Target, Ras-related protein Rab-1D-like from Lingula unguis: MENSNSTEESDSESDMSFKVIMIGKYGVGKSSLFRRFMKQGYSGAMTRKDTIGMDHYKRTFIIDGHDIKVTMWDTGGMERASLTGGYYRQADGVILCFSLTDPESFNCLSQSMLEVAMYCSVSKLFICGTKVDEISRDHDPHSLVTEDDIEIFKAQCGDEVVGGVYQVSAKTGAGVEEMFDDVARVLRDELDQKRREISRIRLGAELNEGVPSENKKACAC

Starting design, a 93-residue minibinder: GPNKPPLTKEDLEEMLRFVPDVTELKTLQIFARLLRMTGEALGIDKEPEFAENLRNMERELDRAERSSGDAKARFIRAAVDYAIKVIEILLAL

Here is the predicted structure of the unmutated complex.
Amino acid sequence: MENSNSTEESDSESDMSFKVIMIGKYGVGKSSLFRRFMKQGYSGAMTRKDTIGMDHYKRTFIIDGHDIKVTMWDTGGMERASLTGGYYRQADGVILCFSLTDPESFNCLSQSMLEVAMYCSVSKLFICGTKVDEISRDHDPHSLVTEDDIEIFKAQCGDEVVGGVYQVSAKTGAGVEEMFDDVARVLRDELDQKRREISRIRLGAELNEGVPSENKKACAC
Amino acid sequence: GPNKPPLTKEDLEEMLRFVPDVTELKTLQIFARLLRMTGEALGIDKEPEFAENLRNMERELDRAERSSGDAKARFIRAAVDYAIKVIEILLAL
């Protein structure tokens, strides 16, 4: 079925359009990930003027023959101190970024989760360890973020909230496009699941299944 | 001692100022997870007062998730009240 030219026009762009933001300590590579997101979305030459001042970019992914649009926002290096509600608002997905070679950037992820909760509604979370290309045999093992560290954090976030865990290099590109593809797919699947649940509830109500709590007046709080 | 707690006292104070105005279920679900992680890191996750209020917060959030309309709003407000108690317990340490 792999068809790059879907015959279905996306008339409900808001239904299949997702906003994704990246959050993490300065220096972990968020801007480089943003540039790779843009690079795969552009087919022509870019000028310096075309990229200066850009705060977001919409890219189309083709998932199971359907167009899925993802808008990625660039922080521009103005993290934490300058971020506004506009950046966080209505995000469908949040990529929590840390560097595999900088444990302090990993230790900051709980503060990043607090920011997500305070400034935007809960979104699907994606955990991204950057700079996989910088891991070498020269590194002190205690200076690296381990797989165990990541799994503990993932479990603390909640398996139902975490849509994926990735280890990538923005410098070499390793793992990056796979992550973006997976993020788009996870957000599509989450929306599809939500729509099916809503349809099932509406069908149940129309079939007059009744409210089961009629014998018990109310669940008092 | 225990591991470095995920939330500092400054973070908890900011959360305490914010939480009374929260109306979003998902926001409180994340708050509950952060509060549990912090309690675990501080070694008080099994202390009766902390554990009871956190479980009650989580229970109200579960009820809210299965509800709609006015009932959902009431469960969310109940969860907010428990969240405040949990945050105050952590700040008193």
């Amino acid at each position: 079925m792999e068809n790059s030219n879907s015959t279905e026009e996306s008339d409900s762009e808001s239904d299949m359009s997702f906003k994704v933001i990246m959050i993490g300590k300065y220096g972990v590579g968020k801007s480089s990930l943003f540039r790779r997101f843009m690079k795969q979305g552009y087919s022509g030459a870019m000028t310096r003027k075309d990229t200066i001042g850009m705060d977001h970019y919409k890219r189309t992914f083709i998932i199971d023959g359907h167009d899925i649009k993802v808008t990625m926002w660039d922080t521009g290096g103005m993290e934490r101190a300058s971020l506004t509600g506009g950046y966080y608002r209505q995000a469908d997905g949040v990529i929590l970024c840390f560097s595999l070679t900088d444990p302090e950037s990993f230790n900051c992820l709980s503060q990043s989760m607090l920011e997500v909760a305070m400034y935007c509604s809960v979104s699907k979370l994606f955990i991204c360890g950057t700079k996989v290309d910088e891991i070498s045999r020269d590194h002190d093992p205690h200076s690296l973020v381990t797989e165990d560290d990541i799994e503990i954090f993932k479990a603390q976030c909640g398996d139902e909230v975490v849509g994926g865990v990735y280890q990538v290099s923005a410098k070499t590109g390793a793992g990056v496009e796979e992550m973006f593809d997976d993020v788009a797919r996870v957000l599509r699947d989450e929306l599809d699941q939500k729509r099916r649940e809503i349809s099932r509830i509406r069908l149940g109500a129309e079939l007059n299944e009744g409210v089961p709590s009629e014998n018990k007046k109310a669940c008092a709080c | 001692g225990p591991n470095k707690p995920p939330l500092t006292k400054e973070d908890l104070e900011e959360m305490l100022r914010f939480v009374p105005d929260v109306t979003e279920l998902k926001t409180l679900q994340i708050f509950a997870r952060l509060l549990r992680m912090t309690g675990e890191a501080l070694g008080i996750d099994k202390e009766p007062e902390f554990a009871e209020n956190l479980r009650n917060m989580e229970r109200e959030l579960d009820r809210a998730e299965r509800s709609s309309g006015d009932a959902k709003a009431r469960f969310i407000r109940a969860a907010v009240d428990y969240a405040i108690k949990v945050i105050e317990i952590l700040l008193a340490l």

The site was a largely helical surface of the target, centred on the nonpolar side chains of M113, L114, A117 and M118, with Q156, C157 and the acidic E160 to one side. The binder met it with two helices and the loop preceding the first. All structures and binding outcomes here are computed predictions, with no experimental measurements behind them. Each step altered the incumbent, the best design up to that point.

## Step 1: Position 11

The first substitution was D to Q at position 11, in the binder's first helix, where aspartate lay against target L114. Predicted affinity for the target was essentially unchanged, and the starting design remained the incumbent.

Glutamine kept the L114 contact and reached target Q111, while the binder shifted and its K26 no longer lay near the like-charged target K194. The negative charge at position 11 was apparently dispensable.

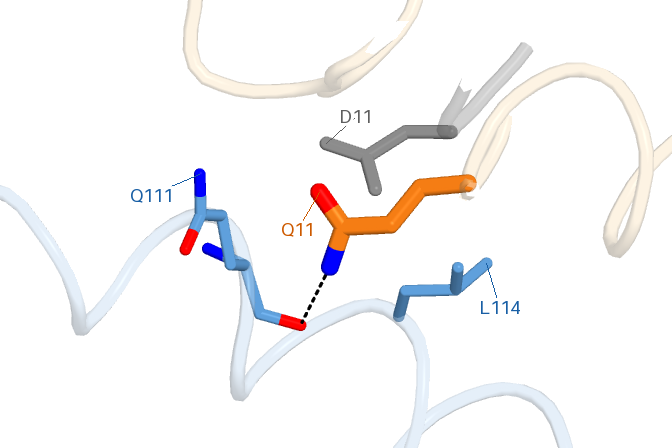
D to Q at position 11 beside target Q111 and L114, with the old side chain gray, the new one orange and target residues blue. These views use one predicted model apiece and draw its polar contacts as dashes; the description keeps to bonds found in a majority of the models.

## Step 2: Position 27

T to W at position 27, in the second helix, replaced a threonine that rested on target A117 and hydrogen-bonded to its backbone. Per the model, this probably lowered affinity sharply, and the incumbent stayed.

The variant could not be placed reliably on the target. Threonine fits close to a backbone and offers it a hydroxyl; a bulky indole probably could neither fit that space nor reproduce the bond.

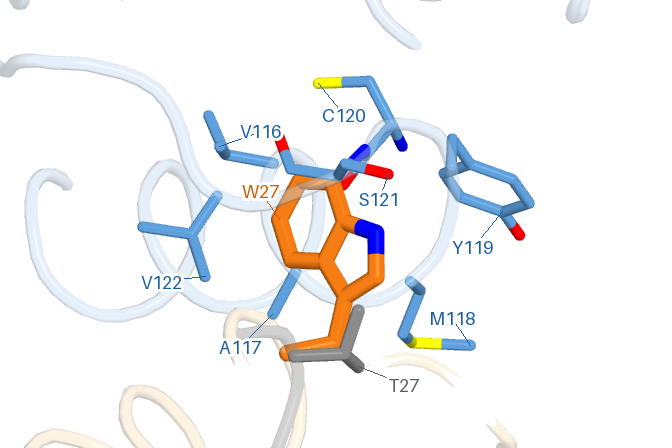
T to W at position 27, overlaid on the earlier design's pose, near target V116, A117, M118 and S121.

## Step 3: Position 30

One helical turn along, I to T at position 30 changed another residue in contact with target A117. With this substitution, binding was predicted to improve, and the variant became the incumbent.

The smaller, more polar threonine still touched A117. Binder K26 no longer sat near target K194, but the same separation had brought no benefit in step 1. The contacts therefore left the gain unexplained.

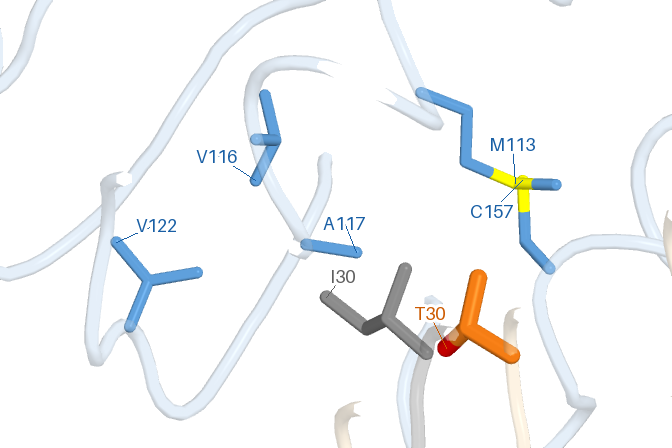
I to T at position 30, with target M113, V116, A117, V122 and C157.

## Step 4: Position 3

N to L at position 3 altered the binder's N-terminal loop, where asparagine had made no consistent contact with the target. Modelled affinity improved, and the leucine was carried forward alongside T30.

Leucine settled against target P103, F106, V145 and D149, with a backbone hydrogen bond to D149. Its neighbours engaged too: binder P2 met target I152, and binder P5 touched target F153 and formed a backbone hydrogen bond with target S110. A hydrophobic side chain in this mostly nonpolar patch probably anchored the loop and so extended the interface.

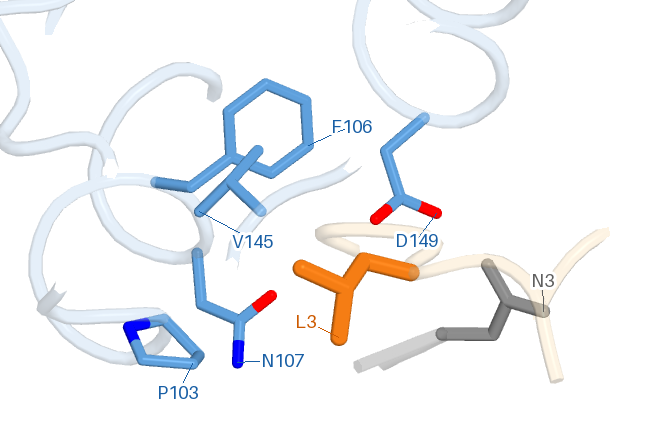
N to L at position 3, with target P103, F106, N107, V145 and D149.

## Step 5: Position 33

R to Q at position 33, in the second helix, replaced an arginine that lay against target C157 and formed a salt bridge with target E160. The model indicated that this probably lowered affinity, so arginine was retained.

Glutamine only grazed target Q156 and C157, and binder P5 lost touch with target F153. Shorter and uncharged, glutamine could not pair with E160 as arginine had, which likely accounted for the decline.

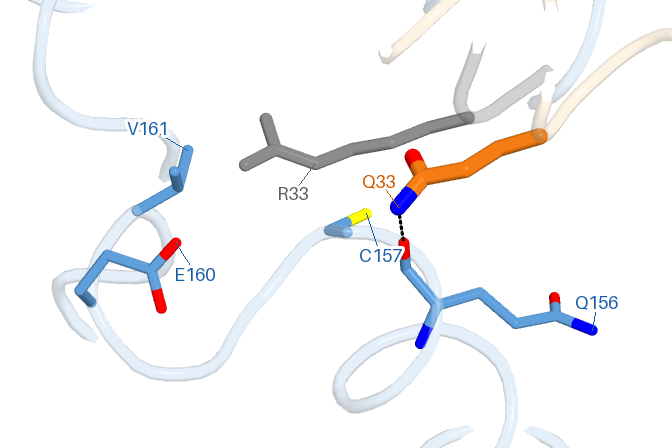
R to Q at position 33, with target Q156, C157, E160 and V161.

## Step 6: Position 33 again

R to Y at position 33 put an aromatic ring in place of the same arginine, the partner of target C157 and E160. Binding, as modelled, would probably be severely compromised, and the incumbent stood.

Tyrosine leaned on target Q156 instead. Binder P5 and M37 both lost target F153, and binder D11 lost target Q111. Both replacements had removed the salt bridge, and the rigid ring seemed also to disturb the surrounding fit, which may explain its larger cost.

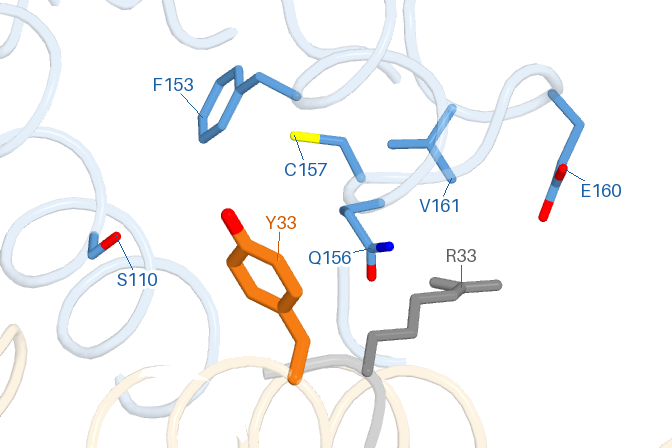
R to Y at position 33, with target F153, Q156, C157 and E160.

## Step 7: Positions 24 and 34

E to A at position 24 was combined with L to F at position 34. The glutamate, in the loop between the helices, had hydrogen-bonded to target S121; the leucine, in the second helix, had nestled against target S110, M113 and L114. Predicted affinity was greatly reduced, and neither substitution was kept.

Alanine lost the hydrogen bond and merely brushed target A220, while phenylalanine kept S110 and M113 but lost L114. The binder shifted, with its L7, D11 and M37 parting from target S110, Q111 and F153, respectively. This step alone could not apportion the loss between the substitutions.

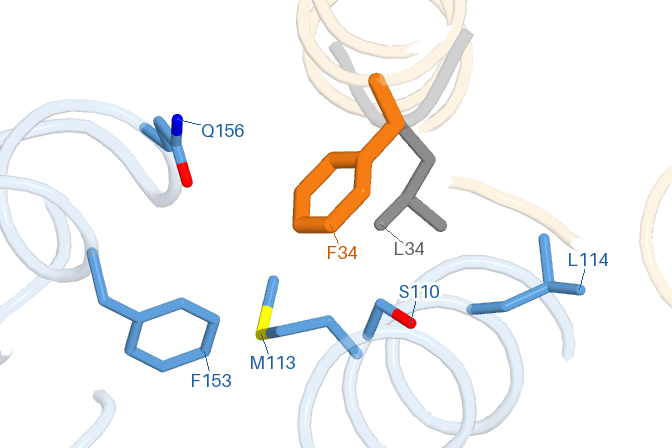
L to F at position 34, with target S110, M113, L114, F153 and Q156.

## Step 8: Position 34

L to F at position 34 was next made alone, again replacing the leucine seated against target S110, M113 and L114. According to the model, it probably weakened binding substantially, and leucine stayed.

Phenylalanine touched target S110, M113, F153, Q156 and C157, but again not L114. Binder R33 gained target G158, while binder M37 lost target F153. The ring appeared to fit poorly where a branched chain had sat, intruding on the space of M37. This substitution sufficed for a large predicted loss, so step 7 established nothing separate about position 24.

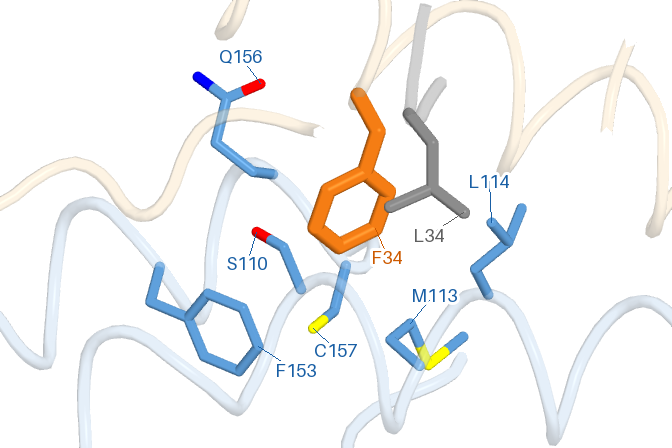
L to F at position 34, with target S110, M113, L114, F153, Q156 and C157.

## Step 9: Position 3 again

L to A at position 3 shortened the loop residue that contacted target P103, F106, V145 and D149. In the prediction, binding was compromised, and the incumbent kept its leucine.

Alanine made only a faint contact with target N107, and the backbone hydrogen bond to D149 disappeared. Taken with the original asparagine, this suggested that the patch needed both nonpolar character and enough length to reach it.

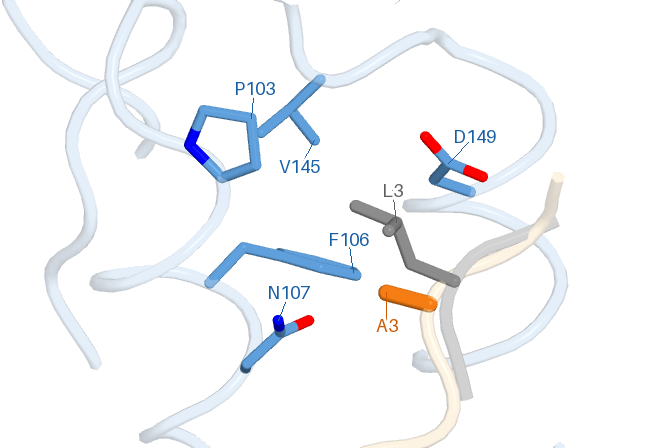
L to A at position 3, with target P103, F106, N107, V145 and D149.

## Step 10: Position 37

M to G at position 37, in the second helix, removed a side chain that lay across target F153 and Q156. Computed affinity was reduced, and the substitution was dropped.

Glycine scarcely reached Q156. Binder R33 gained target G158, but binder P2 lost target I152 and binder L34 lost target S110. The missing nonpolar surface probably mattered, and glycine's flexibility may also have loosened the helix.

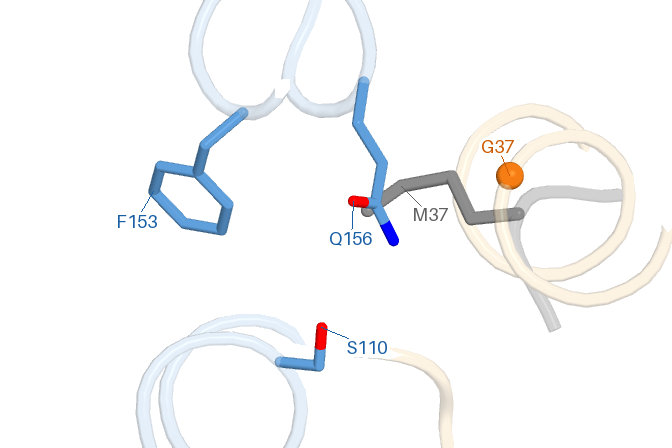
M to G at position 37, with target S110, F153 and Q156.

## Step 11: Positions 34 and 37

L to F at position 34 was paired with M to N at position 37. Leucine had contacted target S110, M113 and L114, and methionine target F153 and Q156. Per the model, the pair probably lowered affinity greatly, leaving the incumbent in place.

Phenylalanine again lost L114 and spread toward F153 and Q156, while asparagine held only Q156. Contacts gained elsewhere, including binder K4 with target I152 and binder F18 with target Y119, came with losses at binder P5 and L7. A smaller neighbour thus did not rescue the ring, and asparagine's own effect remained unresolved.

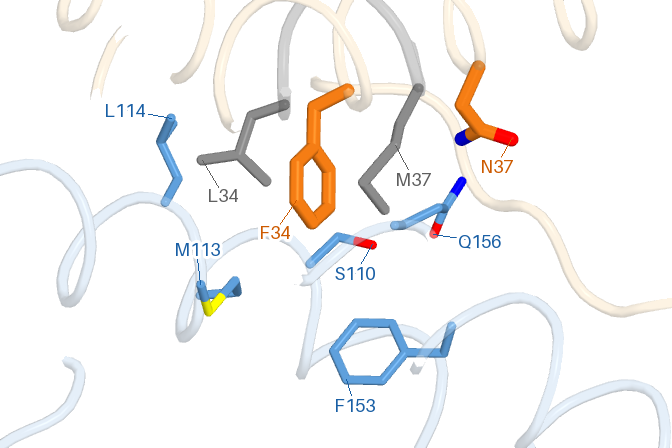
L to F at position 34 and M to N at position 37, with target S110, M113, L114, F153 and Q156.

## Step 12: Position 14

E to K at position 14 reversed the charge of a first-helix residue that touched target M118 and formed a salt bridge with target R80. Binding would probably be about the same, by the model's estimate, and the incumbent was unchanged.

Lysine lost the salt bridge but kept the M118 contact, presumably through its methylene groups. The R80 pairing apparently contributed little, as is common for ion pairs exposed to water.

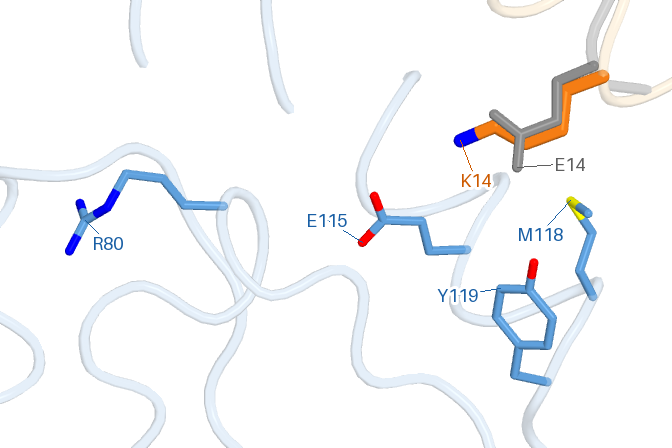
E to K at position 14, with target R80, E115, M118 and Y119.

## Step 13: Position 7

L to R at position 7, in the N-terminal loop, replaced a leucine resting against target S110 and L114. Predicted affinity fell steeply, and the variant was set aside.

The model found no dependable binding arrangement. A long, charged side chain was probably ill suited to this spot beside L114, where burial would strip it of water without an evident acidic partner.

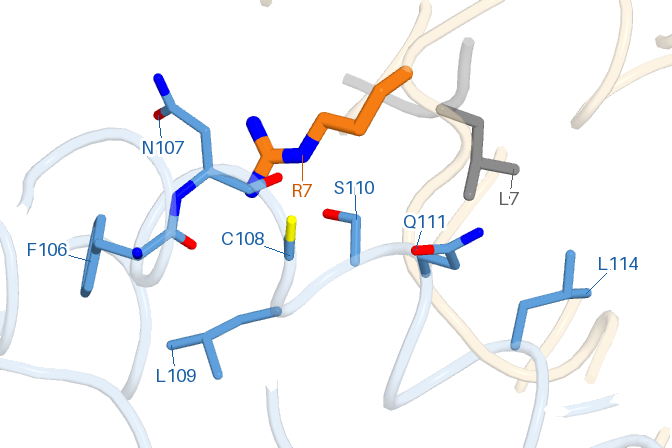
L to R at position 7, overlaid on the earlier design's pose, near target F106, N107, S110, Q111 and L114.

## Step 14: Positions 18 and 31

F to L at position 18 was made together with F to L at position 31. The first ring, in the first helix, had touched target M118; the second, in the second helix, had covered target L114, A117 and M118. The model suggested that affinity was probably far lower, and both phenylalanines were retained.

No trustworthy complex emerged. Leucine preserved hydrophobicity but offered less volume and no flat face, so packing around M118, or between the binder's own helices, may have failed. Neither position could be singled out.

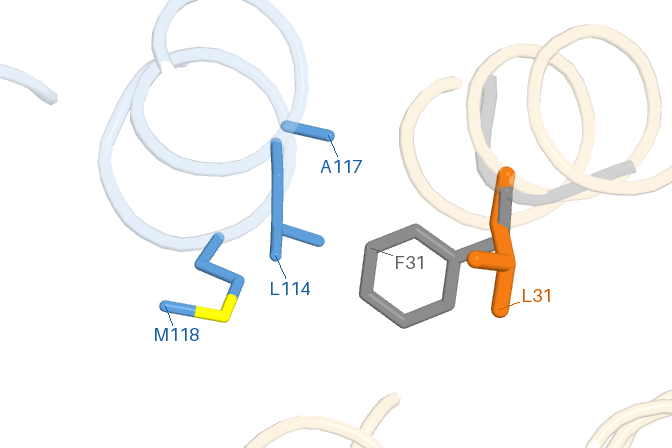
F to L at position 31, overlaid on the earlier design's pose, with target L114, A117 and M118.

## Step 15: Positions 6 and 40

P to A at position 6 was combined with E to L at position 40. The loop proline had only skimmed target S110, and the second-helix glutamate had only skimmed target Q156. With both substitutions, binding was expected to improve, and this variant became the incumbent.

Alanine formed a backbone hydrogen bond with S110, plausibly using the amide hydrogen that proline lacks. Leucine remained at the fringe of Q156, but nearby binder M37 now also reached target M113 and C157. Either substitution, or both, could have produced the gain.

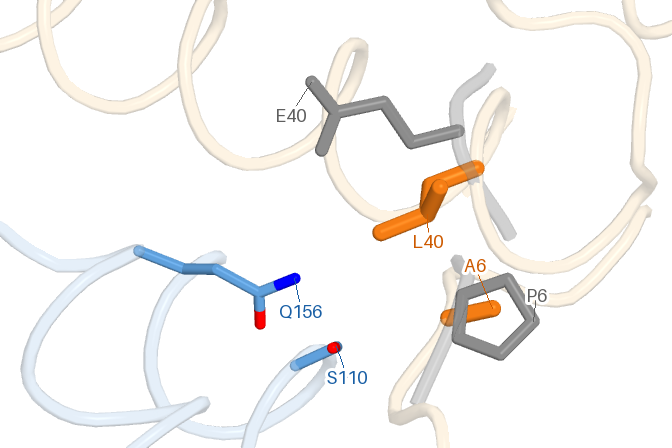
P to A at position 6 and E to L at position 40, with target S110 and Q156.

## Step 16: Position 37 again

M to R at position 37 replaced the methionine now lodged among target M113, F153, Q156 and C157. Modelled affinity was greatly reduced, and the incumbent stood.

Arginine kept F153 and Q156 and hydrogen-bonded to the latter, but lost M113 and C157. The new bond probably could not repay the cost of placing a charge in a largely nonpolar recess. As with glycine, methionine's hydrophobic packing appeared to be what was missing.

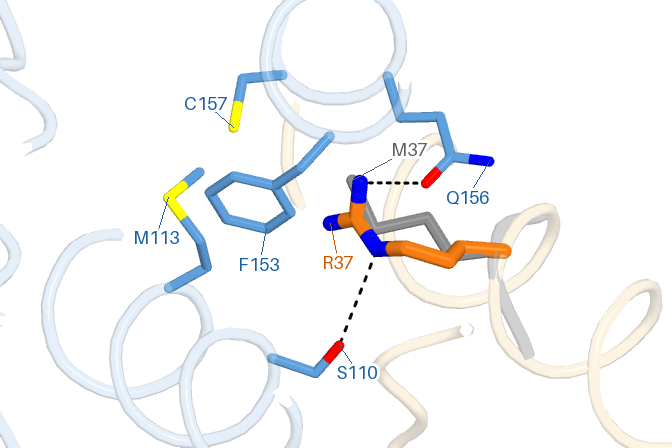
M to R at position 37, with target S110, M113, F153, Q156 and C157.

## The resulting design

The best design came from step 15 and carried N to L at position 3, P to A at position 6, I to T at position 30 and E to L at position 40. It was predicted to bind far better than the starting design, with a confidently modelled interface.

Its sequence: GPLKPALTKEDLEEMLRFVPDVTELKTLQTFARLLRMTGLALGIDKEPEFAENLRNMERELDRAERSSGDAKARFIRAAVDYAIKVIEILLAL

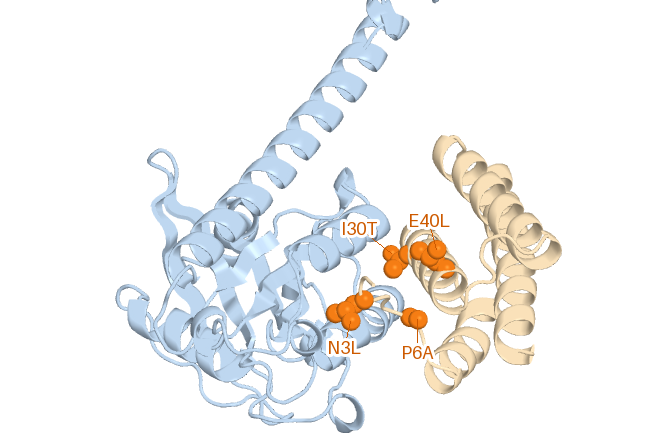
The whole final complex, with the target pale blue, the binder pale orange and side chains that differ from the start as orange spheres.

## What the target asked of a binder

The predictions favored closely fitted nonpolar residues over target M113, L114, A117 and M118: leucine at binder positions 7 and 34, methionine at 37, and phenylalanine at 18 and 31, the last two tested only together. They also favored a leucine at position 3 reaching target P103, F106 and V145, and alanine at 6 jointly with leucine at 40.

Among polar residues, they favored threonine at binder positions 27 and 30 beside target A117, and arginine at 33 paired with target E160. Positions 11 and 14 tolerated the charge changes tried. The predictions argued against large rings at 27, 33 or 34, arginine at 7 or 37, loss of the charge at 33, and cutting back the side chain at 3 or 37.